# Designing a minibinder for ribosomal protein L7/L12

The target is the 50S ribosomal protein L7/L12 from Tolypothrix. Its binding site combines strands and loops, with both nonpolar and charged side chains.

Target sequence: MSSPPAEITVECPQCGQYYDAWYRPSLNFMLEDFDDEYIERVSTSTCPYCGCKASLGVLIVNKTGDFNFQLPQANFRRKDEEAMCSIKIESFDSSKRLDVMKVLREITGLGLMEVKSLLDNIPEIIMRDIEQRKAELFKRDLEAAGAEISLKCF

The starting binder, a helical protein of 93 residues: QSEEDWAEFTSLALELLVNFRRAAKKGEKVSVSAFRAVRRLVRFFKKLSDGEAEEIAKKAYDIVKKISHDPDSMEKDLKKLKKLLKELAKILV

This is the structural model for those sequences.
């Protein structure tokens, strides 16, 4: 069975900028014929900022029913899925150091020495690959404790 | 089987493969994105009440759980993941 088009956000493998695209995750040759130009068109995207053409991957079901996964070159996520974020502590109110440390221990599960080291080396990314909703909750809690937080979400 | 189920499976499978490879190449021990994809695959087949497929998805989960940074082990694990995903695709079709 061939997949309908899926809308995605792509991280350009060349320049690192994010852009919207679409692809068909699977093509079933038992149901339809596809020429190579069509397969390329529905399984690649071109970065609008730098012109890099990147493979988005595809599952091919050939005429004998065998499956072949062609891996993506670029990282991407579906637009109907929650973005993943990194959380960076930029600075904190020095008078609230203990309050920030308490919240950091609660959200990261790190020990006291690790948290102290993080704060001694800011600006620092404290967490990676966090779902956006959860990252925003952590940002809120850290800001309430006296920290300045930035999120980079993808 | 529905087109929606196939579309979700294929999207999750490709997401799993790309994030596993990225994490392995970058020396990361864990990929939340790969974990999310494989956990959703396990739940997906559990919801379909297919015990054999659920067990295959759990084998994929075990591979994602401990990403090796050794280049030979990384390629071997990636091949295992592709094979498991092909088996799941056959069951779904």

Every structure and outcome here is a computed prediction, untested by experiment. Each candidate mutates the binder and is compared with the best design so far.

## Arg40→Lys

What verdict would you give Arg40→Lys for binding the target?

Result: Neutral; predicted binding is flat, so arginine stays. Both side chains reach from helix 2 to form a salt bridge with target Glu81, suggesting that either positive group serves.

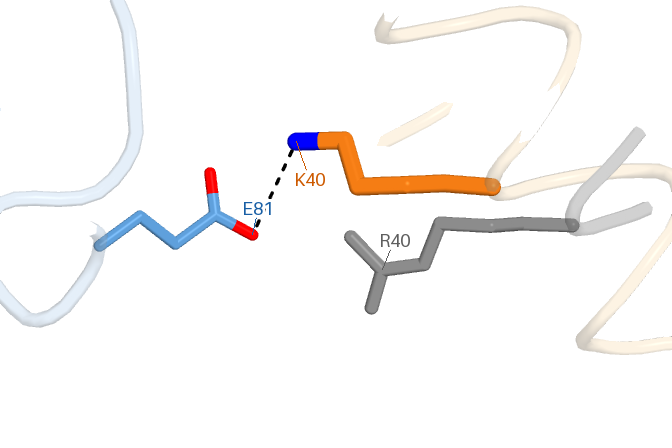
Arg40→Lys beside target Glu81, with the old side chain gray, the new one orange and target residues blue. Dashes in these pictures mark polar contacts in a single prediction; some don't hold up in repeat predictions, and the text doesn't count them.

## Val18→Tyr

Does Val18→Tyr make the binder–target association less stable?

Result: No, the modelled association becomes more stable, and tyrosine is kept. Valine, on helix 1, touches only target Pro72, whereas tyrosine lies along the loop from Pro72 to Asn75. That broader coverage probably outweighs binder Arg22 losing contact with target Asn75.

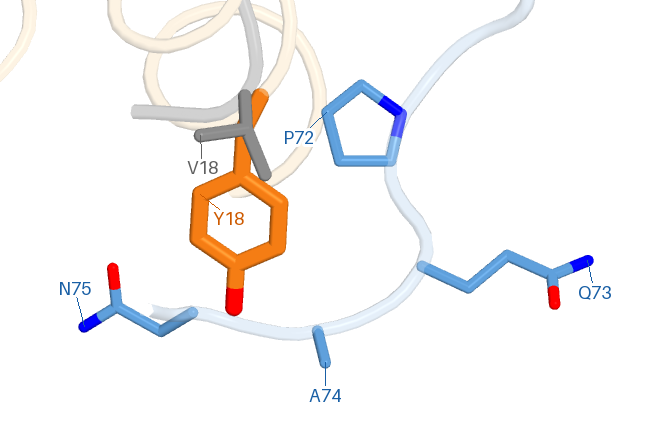
Val18→Tyr with target Pro72, Gln73, Ala74 and Asn75.

## Ala89→Gly

Is Ala89→Gly expected to increase affinity for the target?

Result: No; little change is expected, and alanine stays. Its methyl group on helix 4 rests against target Phe67, which glycine only grazes. This small contact apparently contributes little.

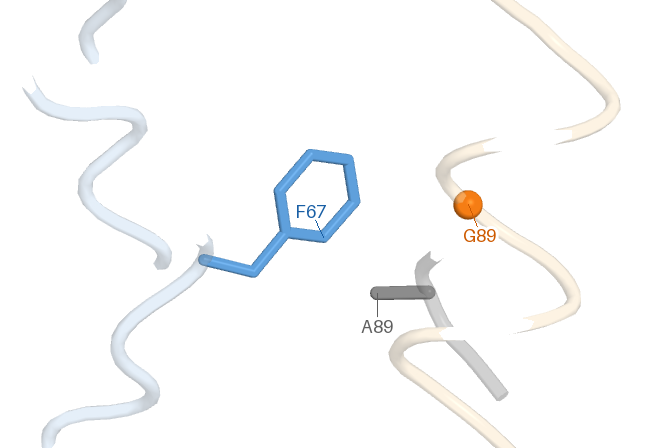
Ala89→Gly beside target Phe67.

## Ala13→Pro/Leu17→Lys

Does Ala13→Pro/Leu17→Lys enhance affinity, reduce it or leave it unchanged?

Result: Predicted affinity falls sharply, and the pair is dropped. Both original helix 1 residues touch target Phe69, and leucine also meets target Leu71. The candidate has no reliable bound pose. Proline may disrupt the helix and lysine may bring charge into a nonpolar patch, but their effects cannot be separated.

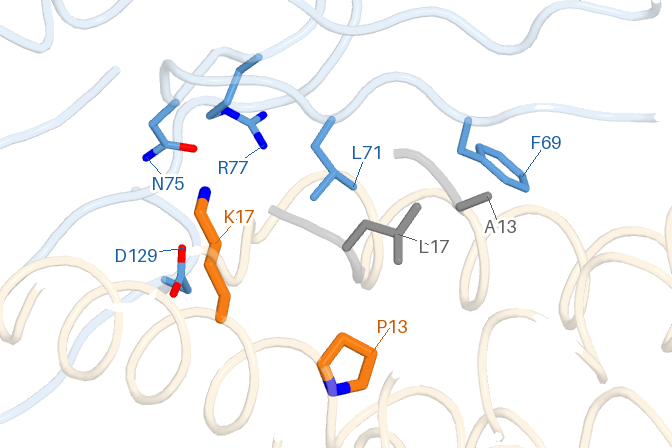
Ala13→Pro/Leu17→Lys overlaid on the earlier design's pose, near target Phe69 and Leu71.

## Leu14→Ile/Leu17→Ile/Tyr18→Leu/Ser33→Lys

How would you judge Leu14→Ile/Leu17→Ile/Tyr18→Leu/Ser33→Lys for binding?

Result: Very unfavourable; predicted binding drops steeply, and none is kept. Beforehand, binder Leu14 sits against target Pro25, Gly57, Val58 and Pro72, while binder Ser33 hydrogen-bonds to target Asp129. The new pose is uncertain. Reshaping three packing residues of helix 1 at once may spoil the fit, though no single cause is isolated.

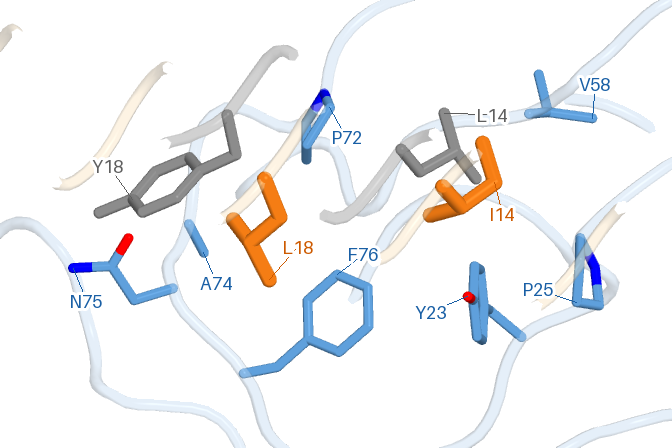
Leu14→Ile and Tyr18→Leu near target Pro25, Val58, Pro72 and Asn75.

## Glu3→Ser/Leu14→Phe/Tyr18→Phe/Leu78→Val

Does Glu3→Ser/Leu14→Phe/Tyr18→Phe/Leu78→Val destabilise the complex?

Result: Yes, the complex is predicted to be less stable, so the set is discarded. Binder Glu3 and Leu78 hardly reach the target, making the well-packed positions 14 and 18 likelier causes. Phenylalanine could crowd the first and removes a hydroxyl from the second, but no dependable pose confirms either explanation.

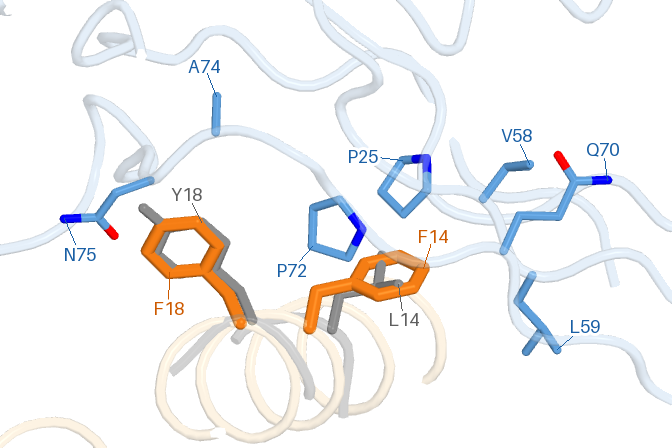
Leu14→Phe and Tyr18→Phe near target Pro25, Val58, Pro72 and Ala74.

## Thr10→Tyr/Arg22→Gln/Arg40→His/Val93→Met

Should Thr10→Tyr/Arg22→Gln/Arg40→His/Val93→Met raise affinity?

Result: No; a large decrease is expected, and all four are set aside. The candidate cannot be placed confidently. Tyrosine may be too bulky where threonine meets target Pro25 and Leu59, and mostly neutral histidine would probably weaken the salt bridge to target Glu81. Removing binder Arg22's charge near target Arg128 and lengthening binder Val93 beside target Phe67 have unknown effects.

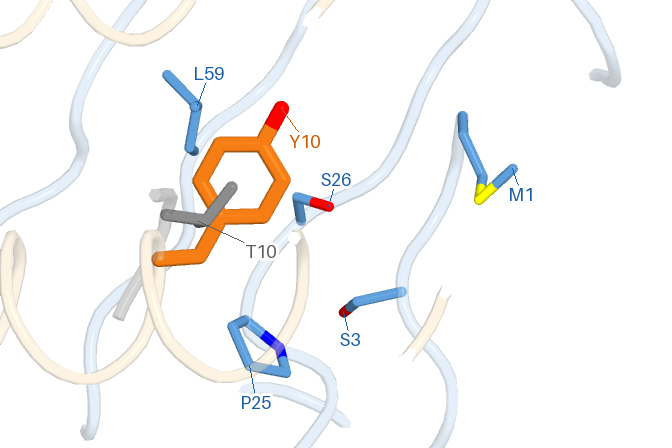
Thr10→Tyr near target Pro25, Ser26 and Leu59.

## Ser33→Arg

Is Ser33→Arg affinity-enhancing, affinity-reducing or affinity-neutral?

Result: Strongly affinity-enhancing in the prediction, and it is carried forward. Serine's hydrogen bond to target Asp129 gives way to arginine reaching from helix 2 to target Met84 and Phe154, hydrogen-bonding to the latter's backbone. Binder Asn19 also gains a bond to target Asn75, and binder Arg36 engages target Glu81 and the Glu82 backbone. Arginine's reach and several hydrogen-bond donors probably help; the earlier lysine came with other mutations, so it offers no clean comparison.

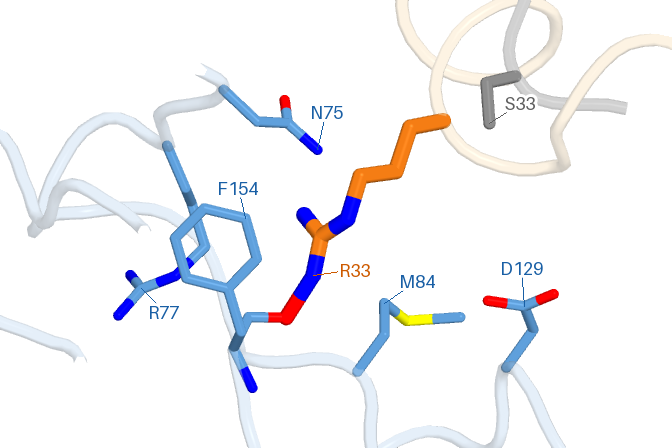
Ser33→Arg with target Met84, Asp129 and Phe154.

## Ala13→Met/Val32→Tyr

What is your verdict on Ala13→Met/Val32→Tyr?

Result: Unfavourable; predicted binding goes down, and neither is kept. Methionine adds target Leu59 to alanine's Phe69 contact, and tyrosine adds target Arg128 to valine's Asp129 contact. However, binder Ala7 loses target Pro4, and binder Thr10 loses target Ser26 and Leu59. The added bulk may unseat helix 1.

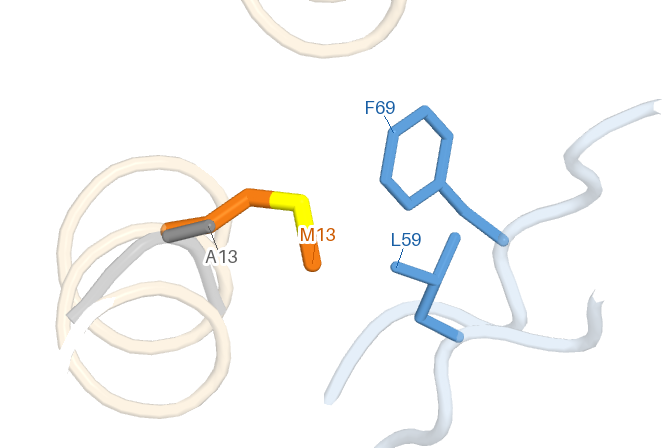
Ala13→Met with target Leu59 and Phe69.

## Glu8→Asn/Leu85→Lys

Does Glu8→Asn/Leu85→Lys make the association less stable?

Result: Yes, much less stable in the model, and the pair is rejected. No convincing pose emerges. Glutamate only brushes target Arg78, whereas leucine, on helix 4, sits against target Phe69. Charge beside that ring is the likelier problem, though it is not tested alone.

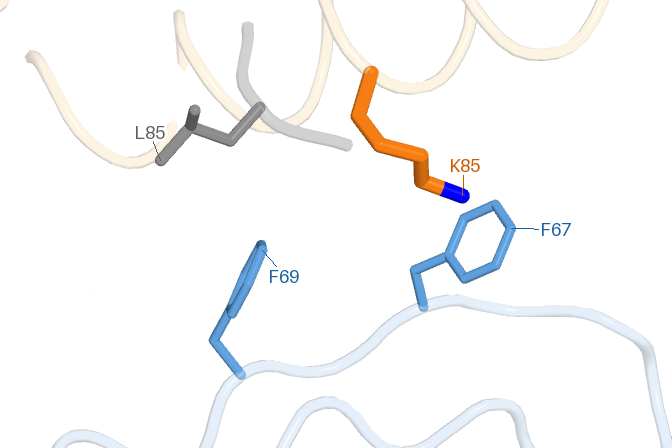
Leu85→Lys overlaid on the earlier design's pose, near target Phe67 and Phe69.

## Ala7→Ser/Glu15→Gln

Is Ala7→Ser/Glu15→Gln expected to increase affinity?

Result: Yes, an increase is expected, and both helix 1 mutations are kept. Serine retains contact with target Pro4 and adds a hydrogen bond to target Arg78. Glutamine replaces a negative charge near target Glu81 with hydrogen bonds to that residue and the target's Phe76 backbone. Binder Arg33 also trades target Met84 for Arg77. Relieved repulsion and new bonds plausibly explain the pair's gain.

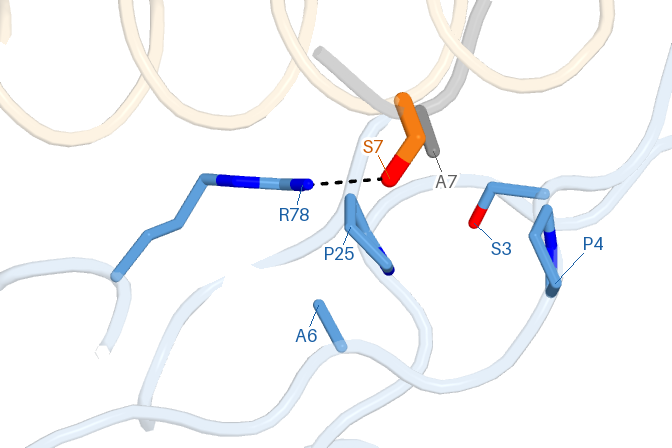
Ala7→Ser near target Pro4 and Arg78.

## Lys86→Arg

How would you categorise the effect of Lys86→Arg on affinity?

Result: Predicted to be affinity-neutral, so lysine stays. Both side chains lie against target Phe67 and Phe69. Arginine lacks lysine's hydrogen bond to the Phe67 backbone, apparently at little cost.

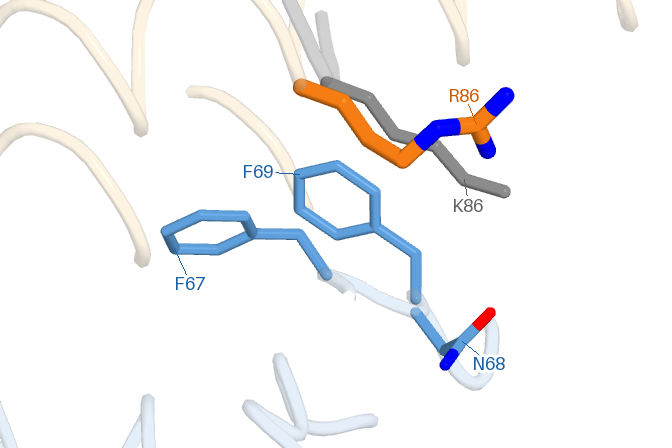
Lys86→Arg with target Phe67, Asn68 and Phe69.

## Lys90→Glu

What verdict does Lys90→Glu earn for binding?

Result: Neutral; computed binding holds level, and lysine remains. Glutamate still touches target Phe67, although binder Lys86 loses its bond to that residue's backbone. Charge seems unimportant at this spot on helix 4.

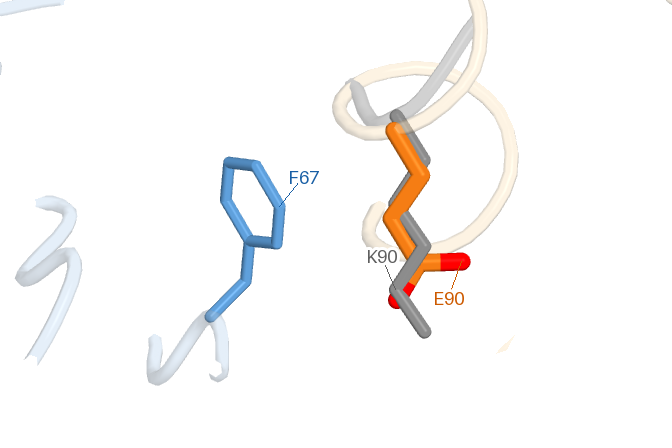
Lys90→Glu beside target Phe67.

## Glu8→Arg/Thr10→Ile/Arg21→Lys/Ala37→Ile

Does Glu8→Arg/Thr10→Ile/Arg21→Lys/Ala37→Ile weaken the association?

Result: No, the predicted association strengthens, and all four are kept. Binder Arg8 forms a salt bridge with target Asp80 and leans on target Arg78 despite their like charges. Binder Ile10 offers a wholly nonpolar side chain to target Pro25 and Leu59, though it loses Ser26.

Binder Lys21 gives up arginine's bond to the target's Pro72 backbone and scarcely meets Leu71, while position 37 makes no lasting contact before or after. Binder Gln15 swaps its bond to target Glu81 for one to the Ala74 backbone. The salt bridge and nonpolar packing are plausible contributors, but credit belongs to the set.

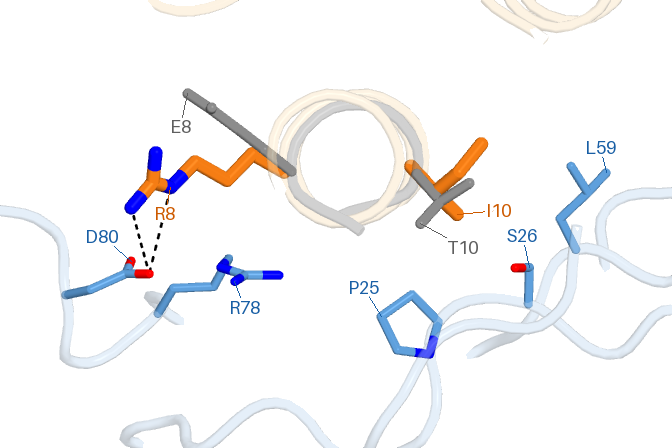
Thr10→Ile and Glu8→Arg with target Pro25, Leu59, Arg78 and Asp80.

## Ile10→Val/Val32→Ser

Would you expect Ile10→Val/Val32→Ser to increase affinity?

Result: No; affinity is expected to stay about the same, and neither is adopted. Valine at position 10 keeps target Pro25 and Leu59 and regains Ser26. Serine at 32 replaces packing against target Asp129 with a hydrogen bond. Both substitutions seem tolerated, although opposing effects could cancel.

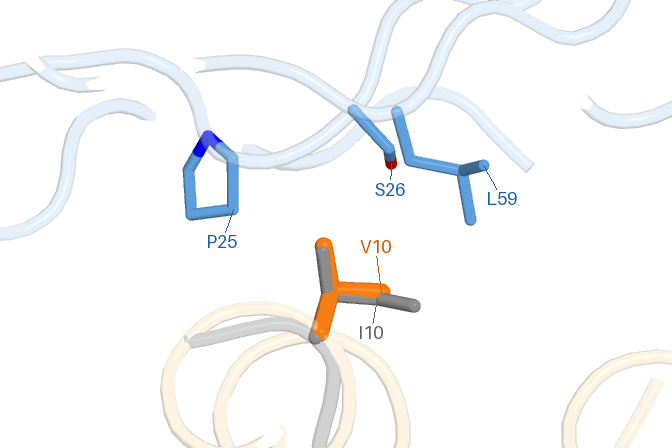
Ile10→Val with target Pro25, Ser26 and Leu59.

## The resulting design

The best design overall carries Ala7→Ser/Glu8→Arg/Thr10→Ile/Glu15→Gln/Val18→Tyr/Arg21→Lys/Ser33→Arg/Ala37→Ile. It is predicted to bind far better than the starting design, with a confidently modelled interface.

Its sequence: QSEEDWSRFISLALQLLYNFKRAAKKGEKVSVRAFRIVRRLVRFFKKLSDGEAEEIAKKAYDIVKKISHDPDSMEKDLKKLKKLLKELAKILV

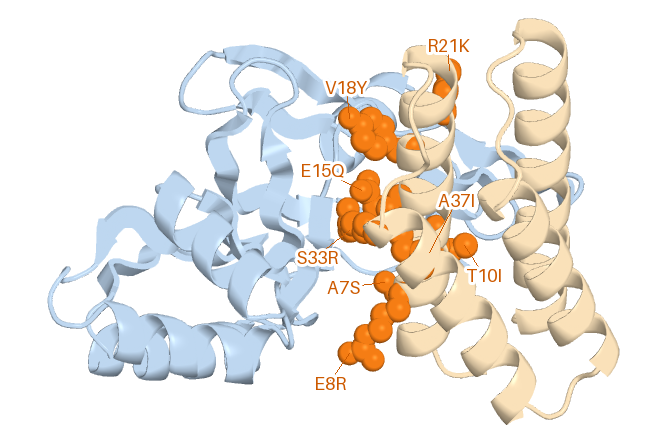
The final complex, with the target pale blue, the binder pale orange and side chains that differ from the start as orange spheres.

## What this target wants

The predictions favour a nonpolar core, with binder Trp6, Ala13, Leu14, Leu17 and Leu85 covering target Val58, Leu59, Phe67, Phe69 and Leu71. Binder position 10 suits isoleucine or valine.

The clearest individual gains come from binder Tyr18, spanning the target's Pro72–Asn75 loop, and binder Arg33, which ends up hydrogen-bonded to target Asn75 and the Phe76 backbone. Polar partners are also favoured, though only tested in combination: binder Ser7 for target Arg78, Arg8 for target Asp80, and uncharged Gln15 near target Glu81. Either arginine or lysine at binder position 40 pairs with that glutamate, and positions 86, 89 and 90 tolerate the substitutions tried.

The predictions argue against proline within helix 1, lysine at 17 or 85, bulky residues at 10, 13 or 32, and replacing Leu14. These warnings come from combined mutations, so each remains an inference.